Student: The target is a DUF6973 domain-containing protein from Bacillus: MNMAKAYYPSSTHNGKGDAFRHSYWNALMCKSIGCSNAKIVADNHERYNPGPQKEHDMDYYNNQKGRDMYQWRVHNGWSVSPQAMADNLRQDIRNGLLKYISYQYDSNGSLWWTNQ

The starting antibody Fv, numbered sequentially along each chain: VH: DVQLQESGPSLVKPSQTLSLTCSVTGDSITNGFWSWIRKFPGNRLEYMGFVATEEFAVYNPSLKSRISITRDTSKNQYYLDLNSVTTEDTATYYCANVPGEYWGQGTLVTVSA VL: DIVLTQSPATLSVTPGNSVSLSCRASQSVSNYLHWYQQKSHESPRLLIKYASTLMSGIPSRFSGSGSGTDFTLSINSVETEDFGMYFCQQSKKLPFTFGGGTKLEIK

Predicted starting complex, target first:
Amino acid sequence: MNMAKAYYPSSTHNGKGDAFRHSYWNALMCKSIGCSNAKIVADNHERYNPGPQKEHDMDYYNNQKGRDMYQWRVHNGWSVSPQAMADNLRQDIRNGLLKYISYQYDSNGSLWWTNQ
Amino acid sequence: DVQLQESGPSLVKPSQTLSLTCSVTGDSITNGFWSWIRKFPGNRLEYMGFVATEEFAVYNPSLKSRISITRDTSKNQYYLDLNSVTTEDTATYYCANVPGEYWGQGTLVTVSA
Amino acid sequence: DIVLTQSPATLSVTPGNSVSLSCRASQSVSNYLHWYQQKSHESPRLLIKYASTLMSGIPSRFSGSGSGTDFTLSINSVETEDFGMYFCQQSKKLPFTFGGGTKLEIK
Repeated sequence: MNMAKAYYPSSTHNGKGDAFRHSYWNALMCKSIGCSNAKIVADNHERYNPGPQKEHDMDYYNNQKGRDMYQWRVHNGWSVSPQAMADNLRQDIRNGLLKYISYQYDSNGSLWWTNQ
Repeated sequence: DVQLQESGPSLVKPSQTLSLTCSVTGDSITNGFWSWIRKFPGNRLEYMGFVATEEFAVYNPSLKSRISITRDTSKNQYYLDLNSVTTEDTATYYCANVPGEYWGQGTLVTVSA
Repeated sequence: DIVLTQSPATLSVTPGNSVSLSCRASQSVSNYLHWYQQKSHESPRLLIKYASTLMSGIPSRFSGSGSGTDFTLSINSVETEDFGMYFCQQSKKLPFTFGGGTKLEIK
């Protein structure tokens, strides 16, 4: 939460800060309880929180990307410290590998890649 | 130097709500996931649940609607509420982080008329 | 729920000897099996995570092995400070569950 504000201070709700927050939370959960359980917890959180389907689609996608990044780092023998994972996700966002909702062309919002 | 400390009553009457507090020092509770675990007489341990985000928690189905685990980031504390207790809820209650590297000292709660 | 069965329930040993404690799961937990020690009047202490990874600060006389359903905690040359309860815990499937424990006591 606090890292997302520091890295994306101008980000609004459903913006790139939210993309970081969801992916990072899932990476931390993988570290604490394993990615299978992290997915169950994250999916239950989405299922029991009402909201527009596009926000859920964004969150499901970004949650998975956080878990994928964790598993990739473990597979390669790289650090899974909170800072190393946060740095990886910031780069993933710069490279357009996560999604956010933009209201630029649609007052109801539309899904965009984080490099757009 | 993360430290956890349980506090709350040591005696609760049947049908009442058991309420415990875990105080966390040495780190922010927003940086981790926090659980309650209890040990019954006879050395049986039960994983009760953990708080994952703000007010979202994961519970052992055996405790169903009786359990609530919440947190207060301004106090750096998290809480256990267990409703409608019976003598079978008599146990030592521990707070611990997930995955269990740090534990409180435990507090014995007796449920008795 | 995944049931973890620990054996033996009690193990009496003379200090200096080596022992092995068993934990069997009712279904595969892959390597998501952890070992805790609890001495009298103390909180549980995580010894080994993910079947075989020794936690920082735990003496090297402790080791873990196994995967799937059969797991072993080994203690080479038991010391007097090792007496107490040992629990296994799985984190493969929610709810997380503990074994019934093995009491390690002086012979």

All structures and binding effects here are computed, not measured.

HC F50 rests against the target's I33. Imagine a variant differing only by HC F50Y. How would its affinity compare?

Tutor: Predicted affinity is far lower, with no reliable pose. The site may have no room or partner for the added hydroxyl.

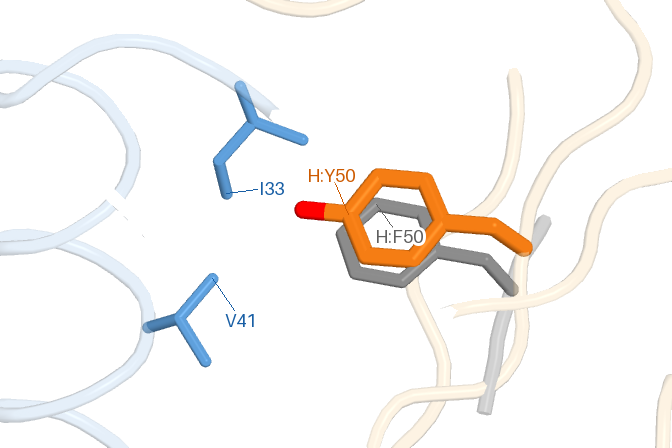
HC F50Y by target I33 and V41, with the old side chain gray, the new orange and the target blue. These views use one predicted model apiece and draw its polar contacts as dashes; the discussion ignores those that don't recur across predictions.

Student: HC F33 lies against the target's W25, L28, M29 and S32. Would HC F33W hold on more firmly?

Tutor: No, far less firmly in the prediction, and the pose becomes uncertain. Tryptophan probably overfills a largely hydrophobic site that phenylalanine fits.

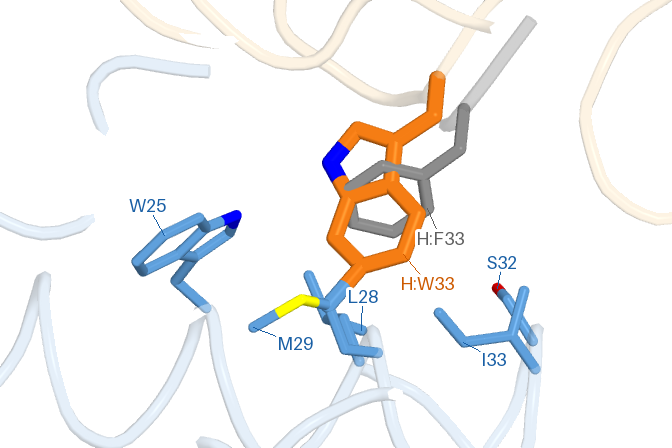
HC F33W with target W25, L28, M29, S32 and I33.

Student: HC P99 grazes the target's S32. Is HC P99Y a help, a hindrance or neither?

Tutor: A predicted hindrance. No convincing complex emerges, perhaps because the ring crowds this loop.

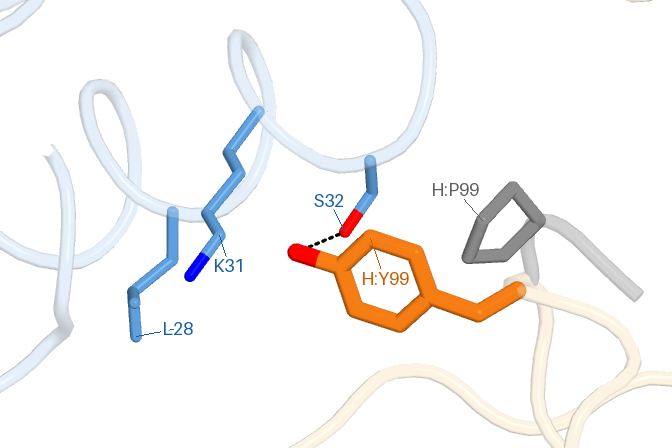
HC P99Y with target L28, K31 and S32.

Student: Tell me if HC P99G, at that same spot, compromises binding.

Tutor: No, predicted binding is intact. Glycine makes no lasting contact, so proline's light touch seems dispensable.

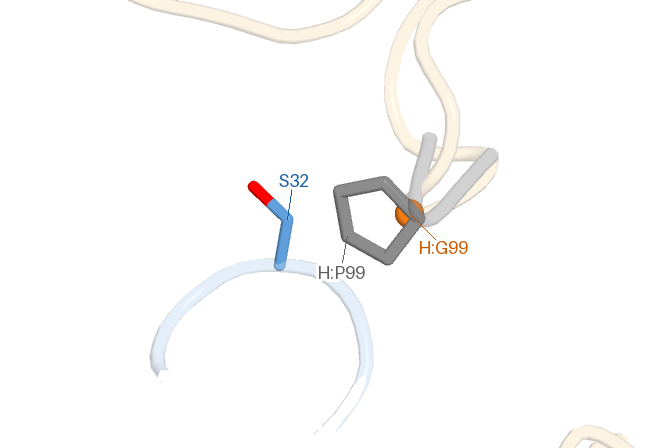
HC P99G with target S32.

Student: LC K92 brushes the target's N37. Does LC K92L bind better or worse?

Tutor: Neither; it's predicted to be about the same. Leucine hydrogen-bonds to that asparagine through its backbone, which needs no particular side chain.

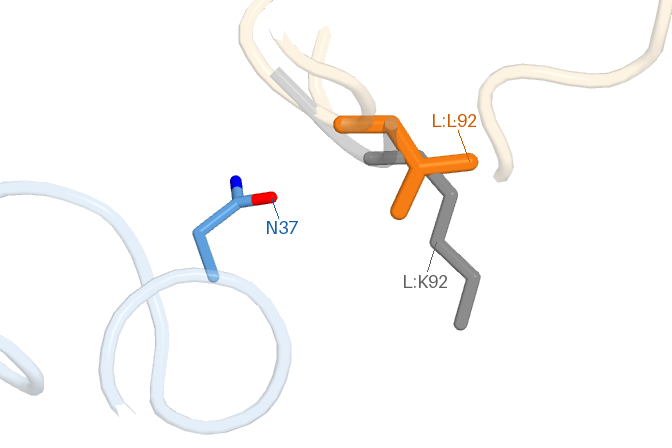
LC K92L with target N37.

Student: HC V98 sits against the target's S32, HC P99 skims it, and LC F96 meets target I33. Imagine HC V98T, HC P99T and LC F96G together.

Tutor: Far lower predicted affinity, without a dependable pose. Deleting the ring could leave a cavity, but the edits can't be judged separately.

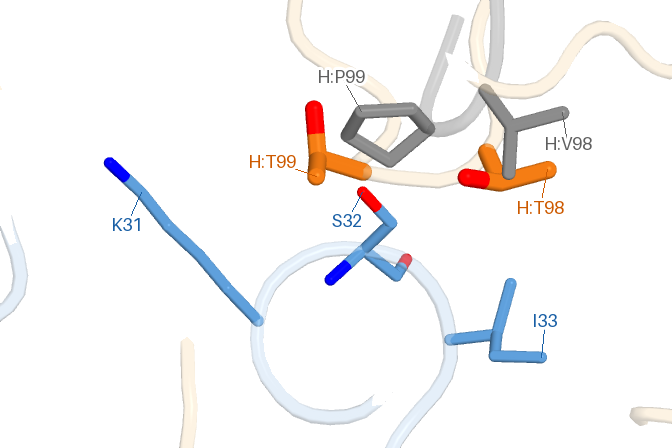
HC V98T and P99T with target K31, S32 and I33.

Student: HC A52, in CDR-H2, contacts the target's W25. Would HC A52V grip more firmly?

Tutor: Yes, the prediction is firmer, and this becomes the working design. Valine reaches both W25 and M29 on the target, and HC F50 now meets that methionine too. The extra methyl groups likely fill spare hydrophobic space.

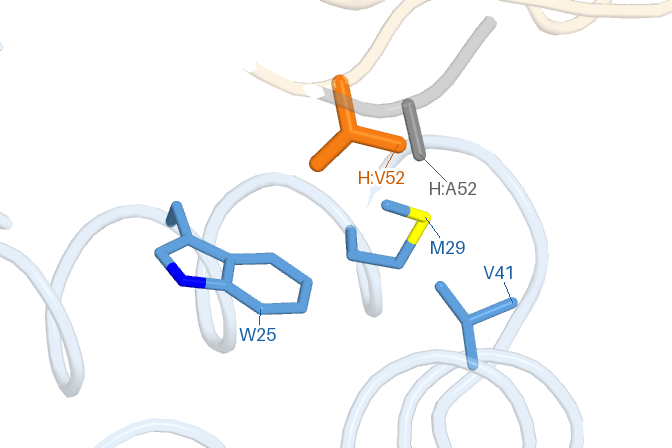
HC A52V with target W25, M29 and V41.

Student: HC F50 now touches target M29, HC F56 target V41 and H45, and LC F96 target I33. Your verdict on HC F50L, HC F56Y and LC F96H combined?

Tutor: A large predicted hindrance, leaving the placement unclear. Altering three phenylalanines may disrupt the nonpolar fit, though none can be singled out.

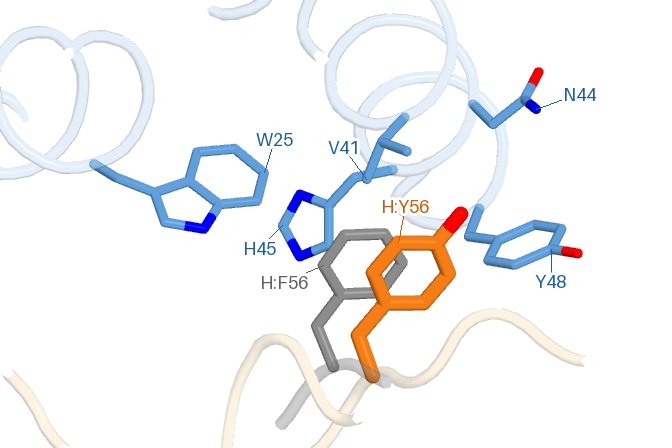
HC F56Y with target W25, V41, N44, H45 and Y48.

Student: HC T30 leans on the target's M1. Does HC T30M compromise binding?

Tutor: No, modelled binding holds steady. Methionine also reaches target N2, but extra contact with a possibly mobile chain end seems worth little.

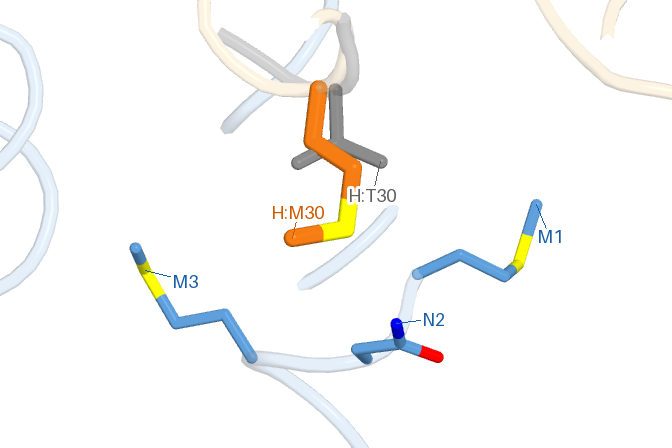
HC T30M with target M1, N2 and M3.

Student: HC G32, in CDR-H1, just reaches the target's L28. Is HC G32D better or worse than the working design?

Tutor: Better; predicted binding improves, and the edit stays. Aspartate only grazes target S32. LC K92 gains a backbone hydrogen bond to target N37, while HC F50 loses target M29 and HC V98 loses target S32. These contacts don't readily explain the gain; replacing flexible glycine might steady the loop.

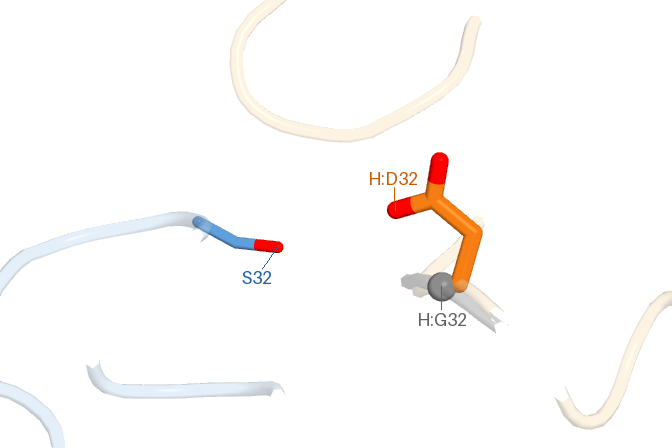
HC G32D with target S32.

Student: HC N31 hydrogen-bonds to target Y24 and touches P82. HC F56 covers target W25, V41 and H45, and LC K92's backbone bonds to target N37. Imagine HC N31D, HC F56E and LC K92N.

Tutor: Predicted affinity is far lower. HC D31 and LC N92 keep those contacts, while HC E56 touches and hydrogen-bonds to target H45 but loses W25 and V41. Despite added packing elsewhere, losing that hydrophobic cover may be costly, though this variant doesn't isolate it.

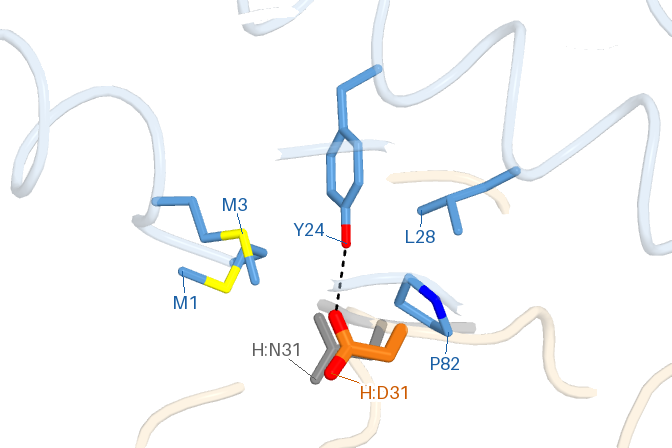
HC N31D with target M1, M3, Y24, L28 and P82.

Student: HC T53 skims target W25, HC F56 covers that same patch, and HC P99 grazes target S32. Would HC T53D, HC F56E and HC P99N hold more firmly?

Tutor: No, less firmly, as modelled. HC D53 brushes target R21 and W25, HC N99 still grazes S32, and HC E56 again keeps only the target's H45. The hydrogen bonds from HC N31 and LC K92 vanish. Both HC F56E variants fare poorly, which suggests, without proving, that the ring matters.

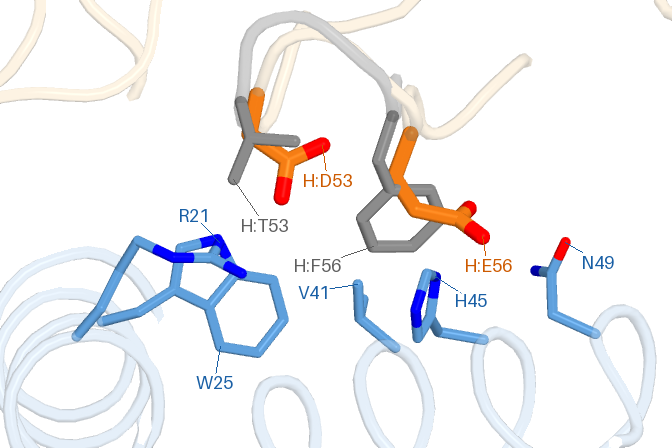
HC F56E and T53D with target R21, W25, V41, H45 and N49.

Student: HC E55 has no lasting target contact. Is HC E55D a help or a hindrance?

Tutor: Neither, really, in the prediction. Aspartate keeps the charge and also stays clear of the target.

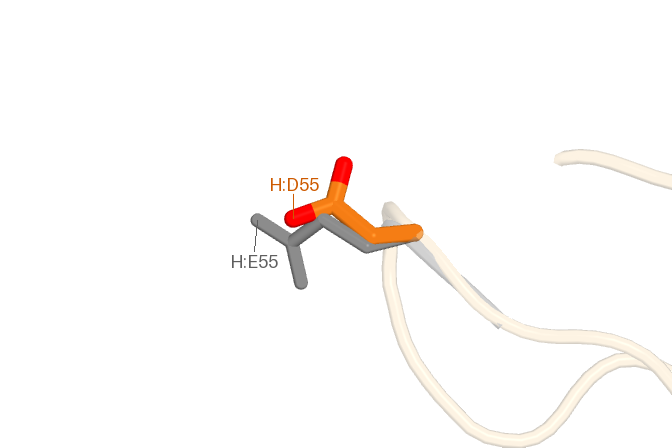
HC E55D, with no target residue close enough to draw.

Student: HC F33 rests on target W25, L28 and M29. HC T53 brushes target W25, and LC Y50 target K31 and S32. Do HC F33E, HC T53I and LC Y50K together compromise binding?

Tutor: Yes, predicted binding is badly compromised, with no trustworthy pose. Burying glutamate in a hydrophobic patch is a plausible cause, but the other edits may contribute.

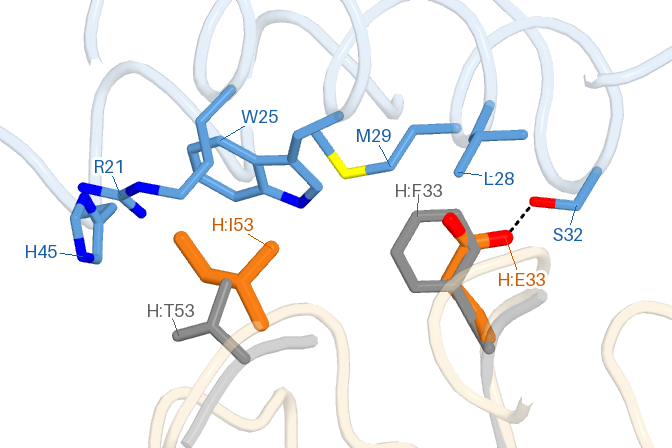
HC F33E and T53I with target R21, W25, L28, M29, S32 and H45.

Student: HC E54 makes no consistent target contact. Is HC E54Y better or worse?

Tutor: Much worse; predicted binding drops. Tyrosine finds no steady partner either. HC F33, F50 and T53 gain packing, but HC N31 loses target Y24 and P82. Added bulk or lost charge may shift the fit; the contacts leave the cause unclear.

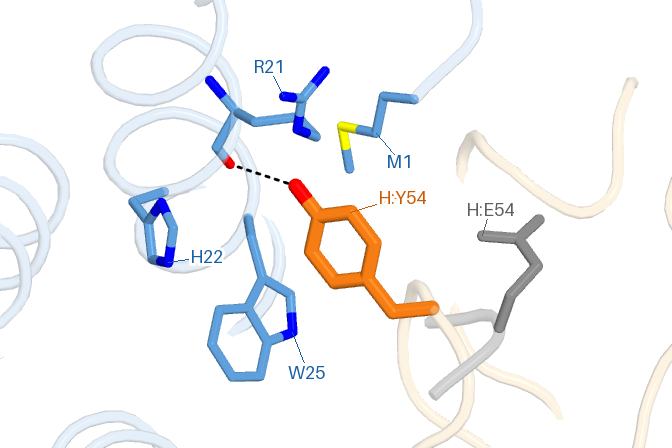
HC E54Y with target M1, R21, H22 and W25.

Student: HC E54 and E55 lack steady contacts, and LC F96 sits against target I33. Imagine HC E54D, HC E55D and LC F96L.

Tutor: Higher predicted affinity, so all three enter the working design. The aspartates stay clear, and leucine keeps target I33. HC S28 now touches target M1, HC N31 bonds to that residue's backbone while losing target P82, and HC V98's backbone bonds to target S32. The binder may seat more snugly. HC E55D alone was neutral, which points toward the other two without separating them.

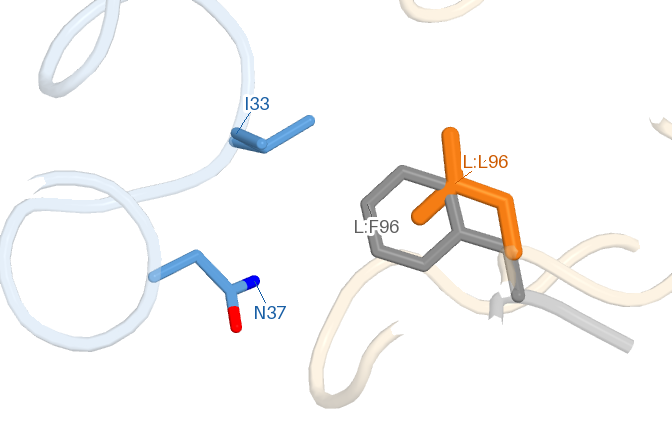
LC F96L with target I33 and N37.

Student: HC F50 lies against the target's M29. Would HC F50Q hold more firmly?

Tutor: No, the predicted hold is far weaker and the pose unresolved. As with tyrosine, a polar group seems ill suited to this nonpolar site.

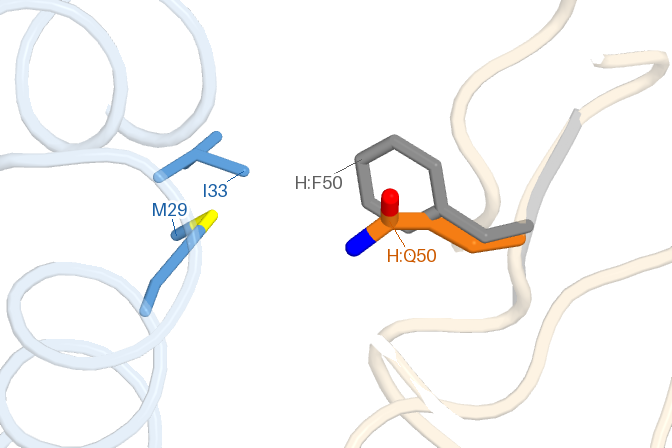
HC F50Q with target M29 and I33.

Student: Which design comes out best overall?

Tutor: The one carrying HC G32D, A52V, E54D and E55D with LC F96L: VH: DVQLQESGPSLVKPSQTLSLTCSVTGDSITNDFWSWIRKFPGNRLEYMGFVVTDDFAVYNPSLKSRISITRDTSKNQYYLDLNSVTTEDTATYYCANVPGEYWGQGTLVTVSA VL: DIVLTQSPATLSVTPGNSVSLSCRASQSVSNYLHWYQQKSHESPRLLIKYASTLMSGIPSRFSGSGSGTDFTLSINSVETEDFGMYFCQQSKKLPLTFGGGTKLEIK

It is predicted to bind far better than the start, with moderate confidence in the modelled interface.

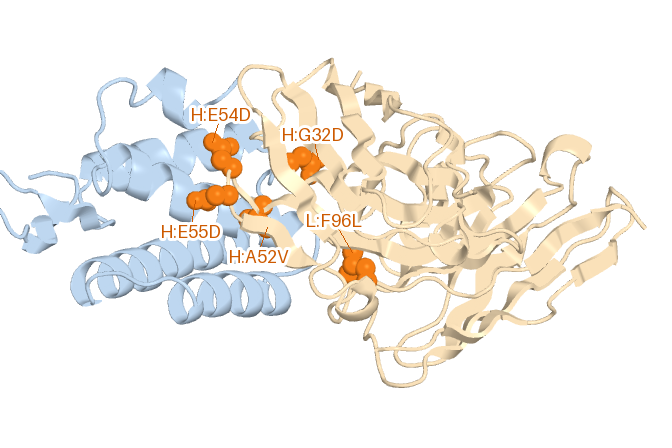
The final complex, target pale blue and binder pale orange, with changed side chains as orange spheres.

Student: So what does this target want from a binder?

Tutor: The predictions favor closely fitted hydrophobic side chains on the target's helical W25, L28 and M29: phenylalanine at HC 33 and 50, and valine at HC 52. HC F56 and V58 cover target V41, the ring also reaching H45, and leucine at LC 96 suffices for target I33.

Around these, they favor hydrogen bonds from HC N31 to target Y24 and M1, from LC Y50 to the backbone of target K31, and from the backbones of HC V98 to target S32 and LC S91 and K92 to target N37. Aspartate suits HC 32, and the best design keeps HC 54 and 55 acidic, although none of the three makes substantial contact.

The predictions argue against enlarging HC F33, adding polarity at HC 50, placing tyrosine at HC 54 or 99 and, less certainly, swapping HC F33 or F56 for glutamate.